# Mapping a basic surface: a helical binder for an AlpA family regulator

## The starting design and how it sits

The target is an AlpA family transcriptional regulator from Pseudomonadota, and the sequence used may be one domain of it. Proteins of this family are typically small DNA-binding regulators.

Target sequence: MSEANTQQPAVGYLRVWDVLGDRKRGIQPLIPVSRTTWWNGVREGKYPKPIKLSERVTVWKRSDIEKLLESIGGVA

The binder is a 93-residue helical miniprotein.

Starting design: SLKGLRKRLKSLKKIMKSLKKQYKTVRTGRKAASAALKKAEKSGSKDKKLVKRLKKIVASFEQAEWMLDDMMDMTEDRIEDVEEAIEAILKNN

Folding the sequences together gives this model.
């Protein structure tokens, strides 16, 4: 299969823990805000809306997150 | 303490059961609202206020569905953490 794996999005897609970081998974945040801040921002249109790949798999396009980072100035 | 961890585990599992129930309800609502929106769009531009209201309802269900899914993921992580803590205590004495 050319897909990276069926339980995690390919390189072009990010899970919420890929965006906000996850100490348990060893993932550094791209956008270091609280989960509450993130979901409020999605609701308000400040942050991009996700895509459902399946019932329990919600992801963001990497391009959408990269555009967001460009607008914030790439803090880190 | 082991007793405190087991109490927290029971509480977390009860929360997870409630979240799963809420998730199924919201998903059903989103699907129904999406179907209603699709039908309204086929009716044409005559009912633009209805289409706008249905889009808001669909968006509201989508947001709730996303948040419930995330809450379930977080609750599962917490359950795993508590189970690991319990096993660590039992392994060490």
């Amino acid at each position: 299969m050319s897909e990276a794996n069926t339980q995690q999005p390919a390189v072009g897609y990010l899970r919420v823990w890929d965006v906000l970081g996850d100490r348990k998974r060893g993932i550094q945040p791209l956008i270091p805000v609280s989960r509450t801040t993130w979901w409020n921002g999605v609701r308000e249109g400040k942050y991009p809306k996700p895509i459902k790949l399946s019932e329990r798999v919600t992801v963001w396009k990497r391009s959408d997150i990269e555009k967001l980072l460009e607008s914030i100035g790439g803090v880190a | 303490s082991l007793k405190g961890l087991r109490k927290r585990l029971k509480s977390l599992k009860k929360i997870m059961k409630s979240l799963k129930k809420q998730y199924k309800t919201v998903r059903t609502g989103r699907k129904a609202a999406s179907a209603a929106l699709k039908k309204a769009e086929k009716s044409g531009s005559k009912d633009k206020k209805l289409v706008k209201r249905l889009k808001k309802i669909v968006a509201s269900f989508e947001q709730a569905e996303w948040m419930l899914d995330d809450m379930m993921d977080m609750t599962e992580d917490r359950i795993e953490d508590v189970e690991e803590a319990i096993e660590a205590i039992l392994k060490n004495n």

Every contact and outcome below is a structure prediction model's reading of the interface, not a laboratory measurement.

Helix 2 of the binder supplies most of the interface. Its Trp66 lies against target Trp39, Val42, Lys49 and Pro50, while a series of acidic residues faces target lysines and arginines. Helix 1 adds a smaller contact near target Lys52 and Glu55. Each step tried two mutations on the current lead, the best design so far.

## Along helix 2

The first step was Met72Leu + Asp73Glu. Met72 rested on target Arg56, and Asp73 formed salt bridges with target Arg15 and Arg56. Predicted binding was greatly reduced, and the model gave no reliable placement from which to read new contacts. Glutamate keeps the negative charge but is longer, so a poorer fit may have contributed. The starting design stayed the current lead.

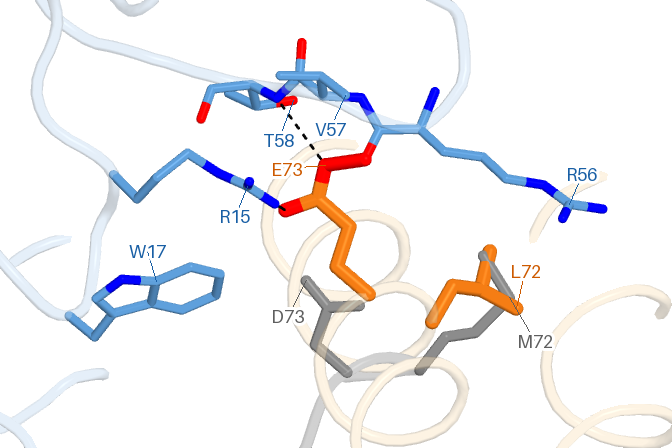
Met72Leu + Asp73Glu near target Arg15, Trp17 and Arg56, with old side chains gray, new ones orange and target residues blue. Dashes in these pictures mark polar contacts in a single prediction; the description keeps to bonds found in a majority of the models.

Met74Gln + Asp81Ser came next. Met74 lay against target Arg35, and Asp81 made a salt bridge with target Lys24. Predicted affinity was about the same, so the lead did not change. Gln74 still covered Arg35, and Ser81 replaced the salt bridge with a hydrogen bond to Lys24. Both new side chains are polar, which probably suits these charged neighbors.

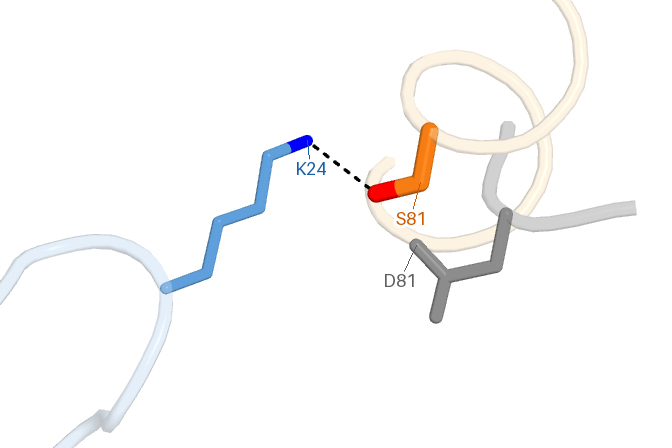
Asp81Ser beside target Lys24.

Asp70Val + Glu84Trp paired a central position with one near the end of the helix. Asp70 formed a salt bridge with target Arg35 and a hydrogen bond with target Trp39; Glu84 had no steady contact. The calculation strongly disfavored the pair, and the lead was kept. No dependable pose emerged, but valine cannot replace either polar interaction of Asp70, a likely part of the loss. The share due to Glu84Trp is unknown.

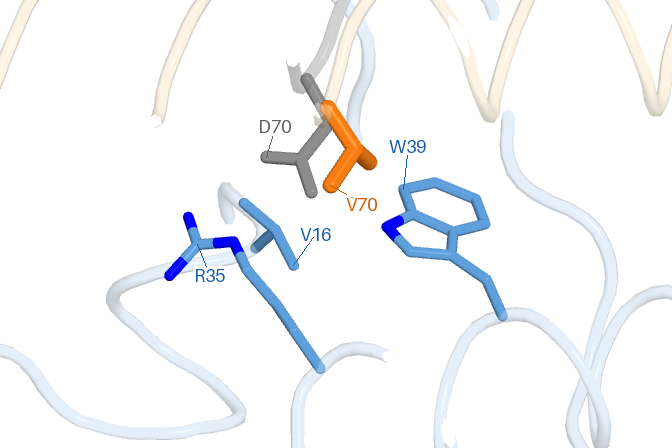
Asp70Val, laid onto the earlier design's pose, with target Val16, Arg35 and Trp39.

Gln63Ser + Met67Leu altered the side chains around target Trp39. Gln63 hydrogen-bonded to the backbone of Trp39 and lay against target Arg43, while Met67 rested on the Trp39 ring. Predicted binding was essentially unchanged, and the lead stood. Ser63 kept only the Arg43 contact, and Leu67 touched Trp39 lightly. The interface apparently tolerates smaller side chains here.

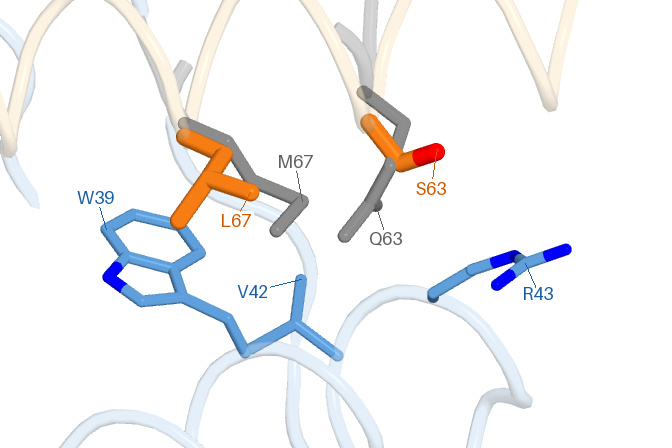
Gln63Ser + Met67Leu near target Trp39, Val42 and Arg43.

## Around target Lys52 and Glu55

Tyr23Met + Glu84Lys joined a helix 1 mutation to one on helix 2. Tyr23 hydrogen-bonded to target Lys52 and to the backbone of target Glu55, and also lay against target Arg56. Glu84 had no steady contact. Predicted affinity was much lower, so the pair was dropped. There was no trustworthy pose to explain the result. Replacing an acidic residue with lysine on a binder facing a basic surface may have hurt, but the two effects cannot be separated.

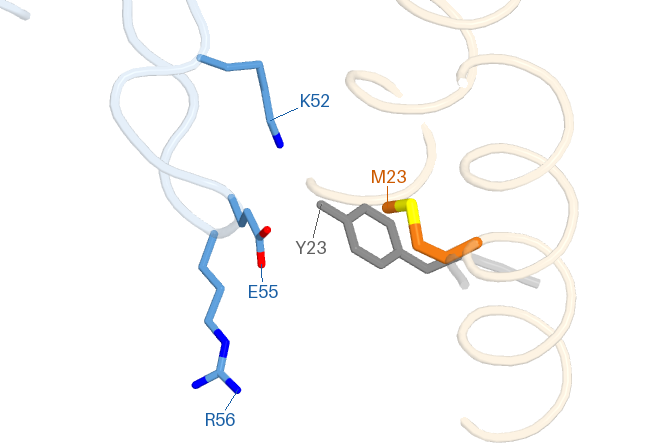
Tyr23Met near target Lys52, Glu55 and Arg56.

Glu65Leu + Glu80Met removed two negative charges from helix 2. Glu65 formed a salt bridge with target Lys52, whereas Glu80 had no steady contact. Predicted binding fell sharply, and the lead remained in place. The model again settled on no clear arrangement. Losing acidic character opposite a basic target is a plausible cause, though neither mutation was tested alone.

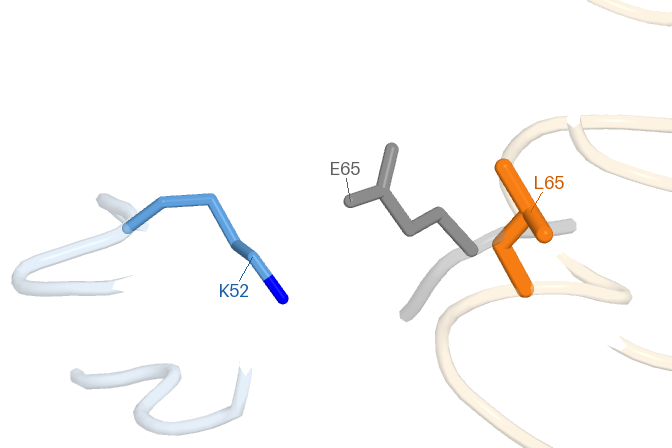
Glu65Leu beside target Lys52.

Tyr23Arg + Asp77Glu returned to position 23, with Tyr23 still making the contacts just described. Asp77 formed a salt bridge with target Arg25, despite sitting near the like-charged target Asp22. The pair was strongly disfavored by the calculation and was not carried forward. New contacts could not be read with confidence. Arginine would bring positive charge towards Lys52 and Arg56, a probable handicap, but Asp77Glu may share the blame.

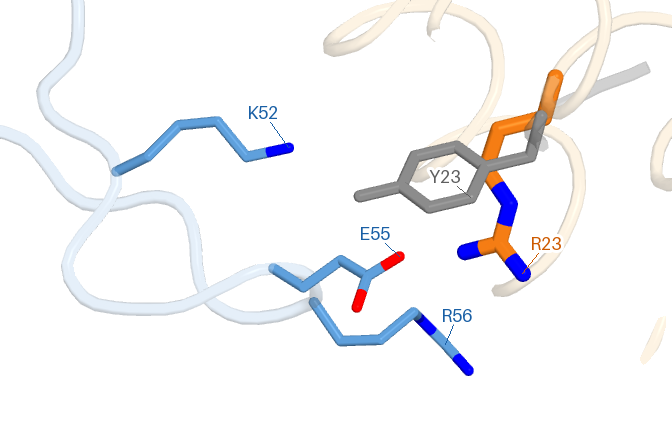
Tyr23Arg near target Lys52, Glu55 and Arg56.

Lys20Glu + Arg27Ala changed two basic residues on helix 1. Lys20 had no steady contact, while Arg27 lay against target Glu55 and formed a salt bridge with it. Predicted affinity was higher, and this design became the current lead. Neither new side chain made a steady contact. Elsewhere, Trp66 now reached Lys52, and Asp69 gained a salt bridge with Lys52 and a hydrogen bond to target Thr58; Glu65 lost its Lys52 salt bridge. Less positive charge on the binder probably suits this basic target, but the pair does not show which mutation helped.

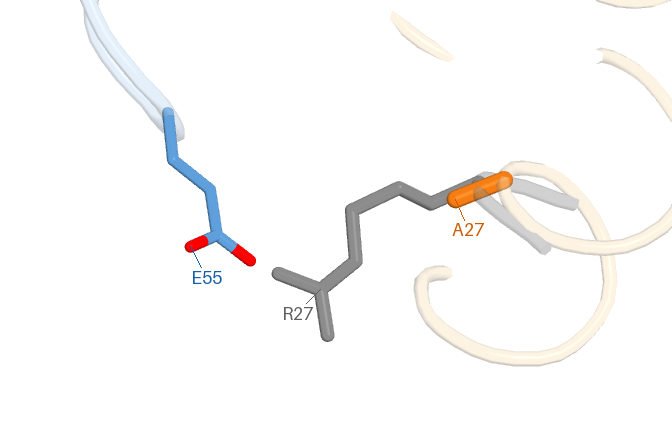
Arg27Ala near target Glu55.

## The acidic face of helix 2 and its neighbors

Asp69Gly + Asp70Asn struck adjacent acids. In the new lead, Asp69 held Lys52 by a salt bridge, hydrogen-bonded to Thr58 and lay against Arg56. Asp70 kept its salt bridge with Arg35 and hydrogen bond to Trp39. Predicted binding was greatly reduced, so the lead was retained. The pose was too uncertain to interpret, but both mutations remove a negative charge that had faced a basic residue, which likely matters.

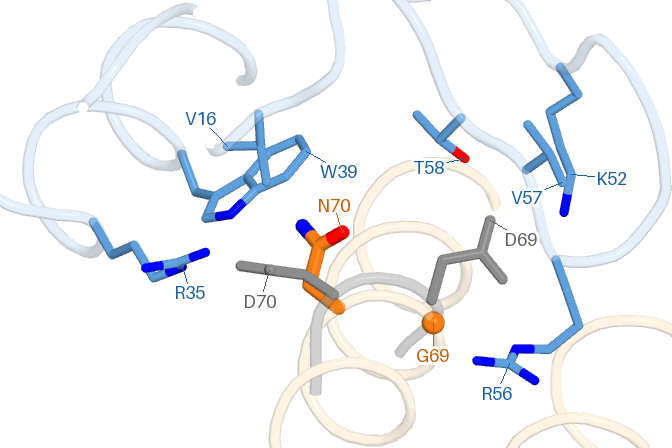
Asp69Gly + Asp70Asn, laid onto the earlier design's pose, near target Arg35, Trp39, Lys52 and Thr58.

Tyr23Lys + Met67Ile changed both helices. Tyr23 now hydrogen-bonded to Lys52 and lay against Glu55; Met67 rested on Trp39. This time predicted affinity was lower, though not drastically, and the lead stayed. Lys23 hydrogen-bonded to the Glu55 backbone but sat close to Lys52, where like charges should repel. Ile67 still touched Trp39. Gln63 lost its bond to the Trp39 backbone, and Asp69 its bond to Thr58.

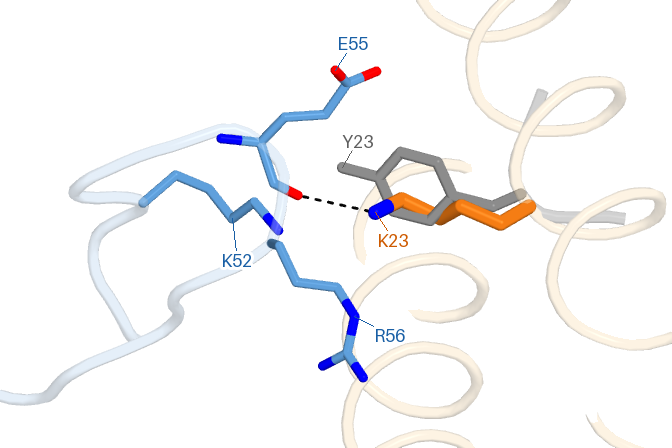
Tyr23Lys near target Lys52, Glu55 and Arg56.

Met16Val + Asp73Gln followed. Met16 made only a slight contact with Arg56, while Asp73 bridged to Arg15 and Arg56 and lay against target Trp17. The calculation came down heavily against the pair, and the lead held. Gln73 kept the Trp17 contact but lost both salt bridges, and Val16 touched nothing steadily. Asp69 also lost its salt bridge with Lys52. Glutamine is both uncharged and longer than aspartate; either difference could contribute.

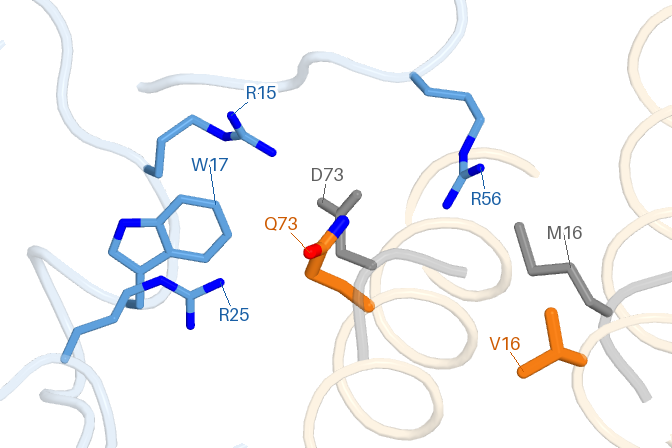
Met16Val + Asp73Gln near target Arg15, Trp17, Arg25 and Arg56.

Glu76Met + Asp77Ala replaced two acids with nonpolar residues. Glu76 formed a salt bridge with Arg56, and Asp77 formed one with Arg25. Predicted binding was sharply reduced, leaving the lead as it was. Neither replacement made a steady contact, and Asp73 lost its salt bridge with Arg56. New salt bridges from Glu65 to Lys52 and Glu84 to Lys24 evidently did not compensate. The loss of charge pairing is the likely reason, shared between the two positions.

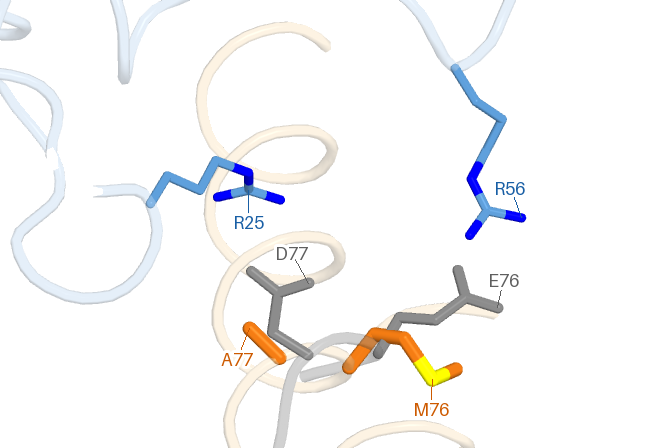
Glu76Met + Asp77Ala near target Arg25 and Arg56.

## The Trp39 patch and the binder's outer surface

Tyr23Ser + Gln63Met touched both helices. Tyr23 still contacted Lys52 and Glu55, while Gln63 hydrogen-bonded to the backbones of Trp39 and Arg43 and lay against Arg43. Predicted binding was improved, and this became the current lead. Ser23 made no steady contact, but Met63 spread over Trp39, Val42 and Arg43, and the backbone of Met72 gained a hydrogen bond to Arg56. A nonpolar side chain probably suits Trp39 and Val42, although the contribution of Tyr23Ser remains unresolved.

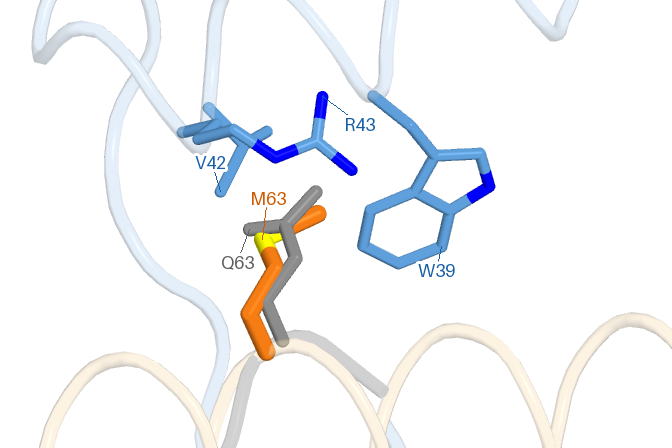
Gln63Met near target Trp39, Val42 and Arg43.

Ser43Asp + Lys49Ala lay towards the turn between the helices, where neither original residue had a steady contact. Predicted affinity barely moved, and the lead was kept. The new residues also touched nothing. Around Arg56, a salt bridge from Glu20 appeared while those from Asp73 and the Met72 backbone hydrogen bond disappeared. Distance from the target probably explains the small effect.

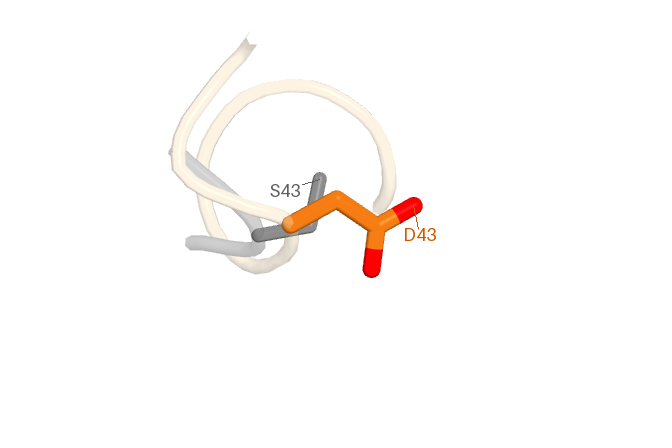
Ser43Asp, with no target residue close enough to be drawn.

Lys21Ala + Asp73Asn combined a residue without steady contacts, Lys21, with Asp73 and its Arg15, Arg56 and Trp17 contacts. Predicted binding was unchanged in practical terms, so the lead did not move. Asn73 lost the salt bridges but kept Trp17 and hydrogen-bonded to the Arg56 backbone. Asparagine is close to aspartate in size and still polar, which may be why it was tolerated.

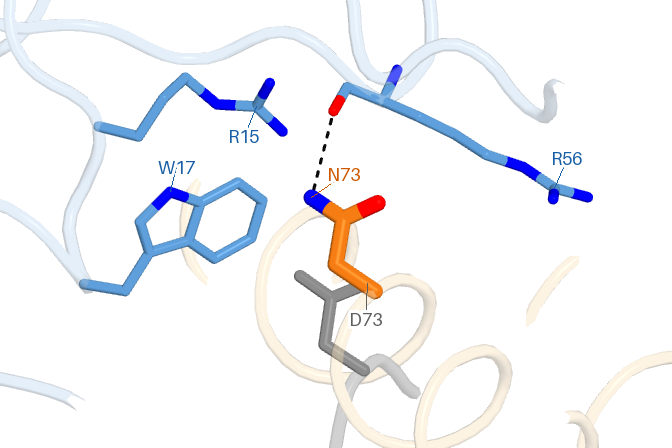
Asp73Asn near target Arg15, Trp17 and Arg56.

Asp69Phe + Glu80Lys replaced two acids. Asp69 retained its Lys52, Arg56 and Thr58 contacts, while Glu80 only grazed Lys24. Predicted affinity dropped steeply, and the lead survived. Phe69 still lay against Arg56 but lost its links to Lys52 and Thr58; Lys80 made no steady contact. Phenylalanine cannot replace aspartate's charge, a probable cause, with Glu80Lys a possible contributor.

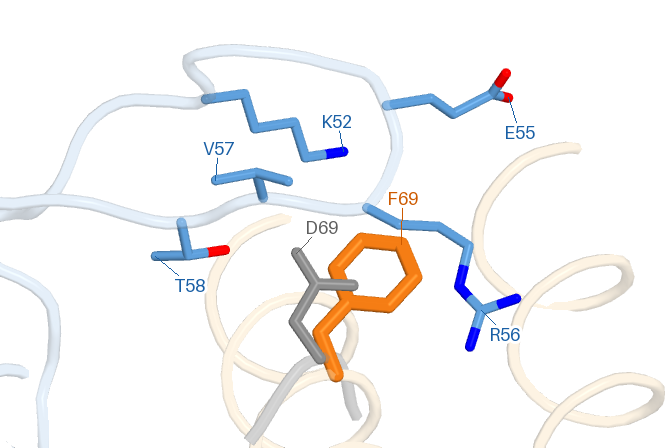
Asp69Phe near target Lys52, Glu55, Arg56 and Thr58.

Thr25Val + Lys49Ala changed two residues without steady target contacts. The calculation saw no meaningful difference, and the lead stayed put. Neither replacement reached the target, and the same exchange of contacts around Arg56 appeared as with Ser43Asp + Lys49Ala. These positions seem too remote to matter much.

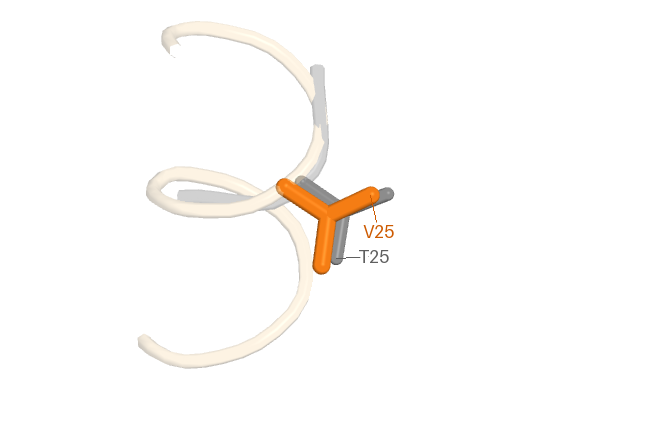
Thr25Val, with no target residue close enough to be drawn.

Asp70Glu + Asp81Tyr revisited two acidic positions. Asp70 bridged to Arg35 and hydrogen-bonded to Trp39, and Asp81 bridged to Lys24. Predicted binding was severely reduced, so the mutations were not kept. Glu70 preserved the salt bridge but lost the hydrogen bond, Tyr81 made no steady contact, and Met63 came away from Trp39. The extra length of glutamate may be unsuitable at position 70, though Asp81Tyr could also have contributed.

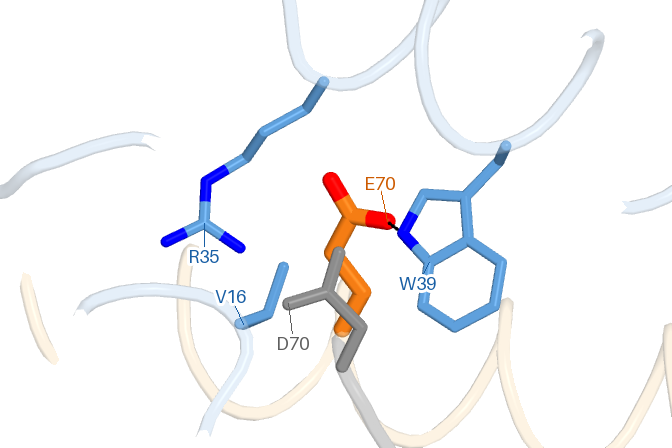
Asp70Glu near target Val16, Arg35 and Trp39.

## The overall best design

The best design carries Lys20Glu + Tyr23Ser + Arg27Ala + Gln63Met, and its predicted affinity is far higher than the starting design's.

Final design: SLKGLRKRLKSLKKIMKSLEKQSKTVATGRKAASAALKKAEKSGSKDKKLVKRLKKIVASFEMAEWMLDDMMDMTEDRIEDVEEAIEAILKNN

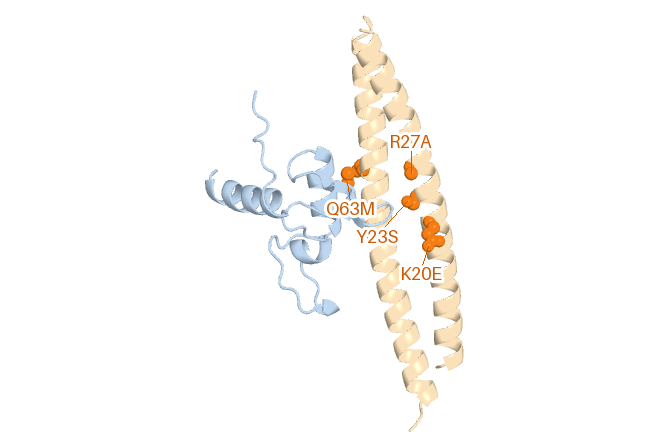
The whole final complex, with the target pale blue, the binder pale orange and the changed side chains as orange spheres.

## What this target wants from a binder

The predictions favor a helix with a nonpolar patch flanked by acids. Trp66, never mutated here, covers Trp39, Val42 and the Lys49 to Lys52 stretch. Met63 extends that patch; serine was tolerated there in the earlier lead. At position 67, leucine was tolerated, while isoleucine appeared only in a losing pair.

Aspartate is the best-supported choice at 69, facing Lys52 and Thr58, and at 70, facing Arg35 and Trp39. Every replacement tried at either position came with a large predicted loss, though always alongside another mutation. Asp77, opposite Arg25, shows the same pattern. Position 73 seems to want a short polar side chain: asparagine was tolerated, but the longer glutamate and glutamine came with large losses. Glutamine at 74 and serine at 81 were acceptable together.

On helix 1, Tyr23 and Arg27 appear dispensable despite their contacts, since serine and alanine arrived in improved pairs. What to avoid, on these predictions, is added positive charge facing Lys52 and Arg56, and the exchange of helix 2 acids for nonpolar or basic residues. The evidence at 65, 76, 80 and 84 is less certain, because those mutations were never tested alone.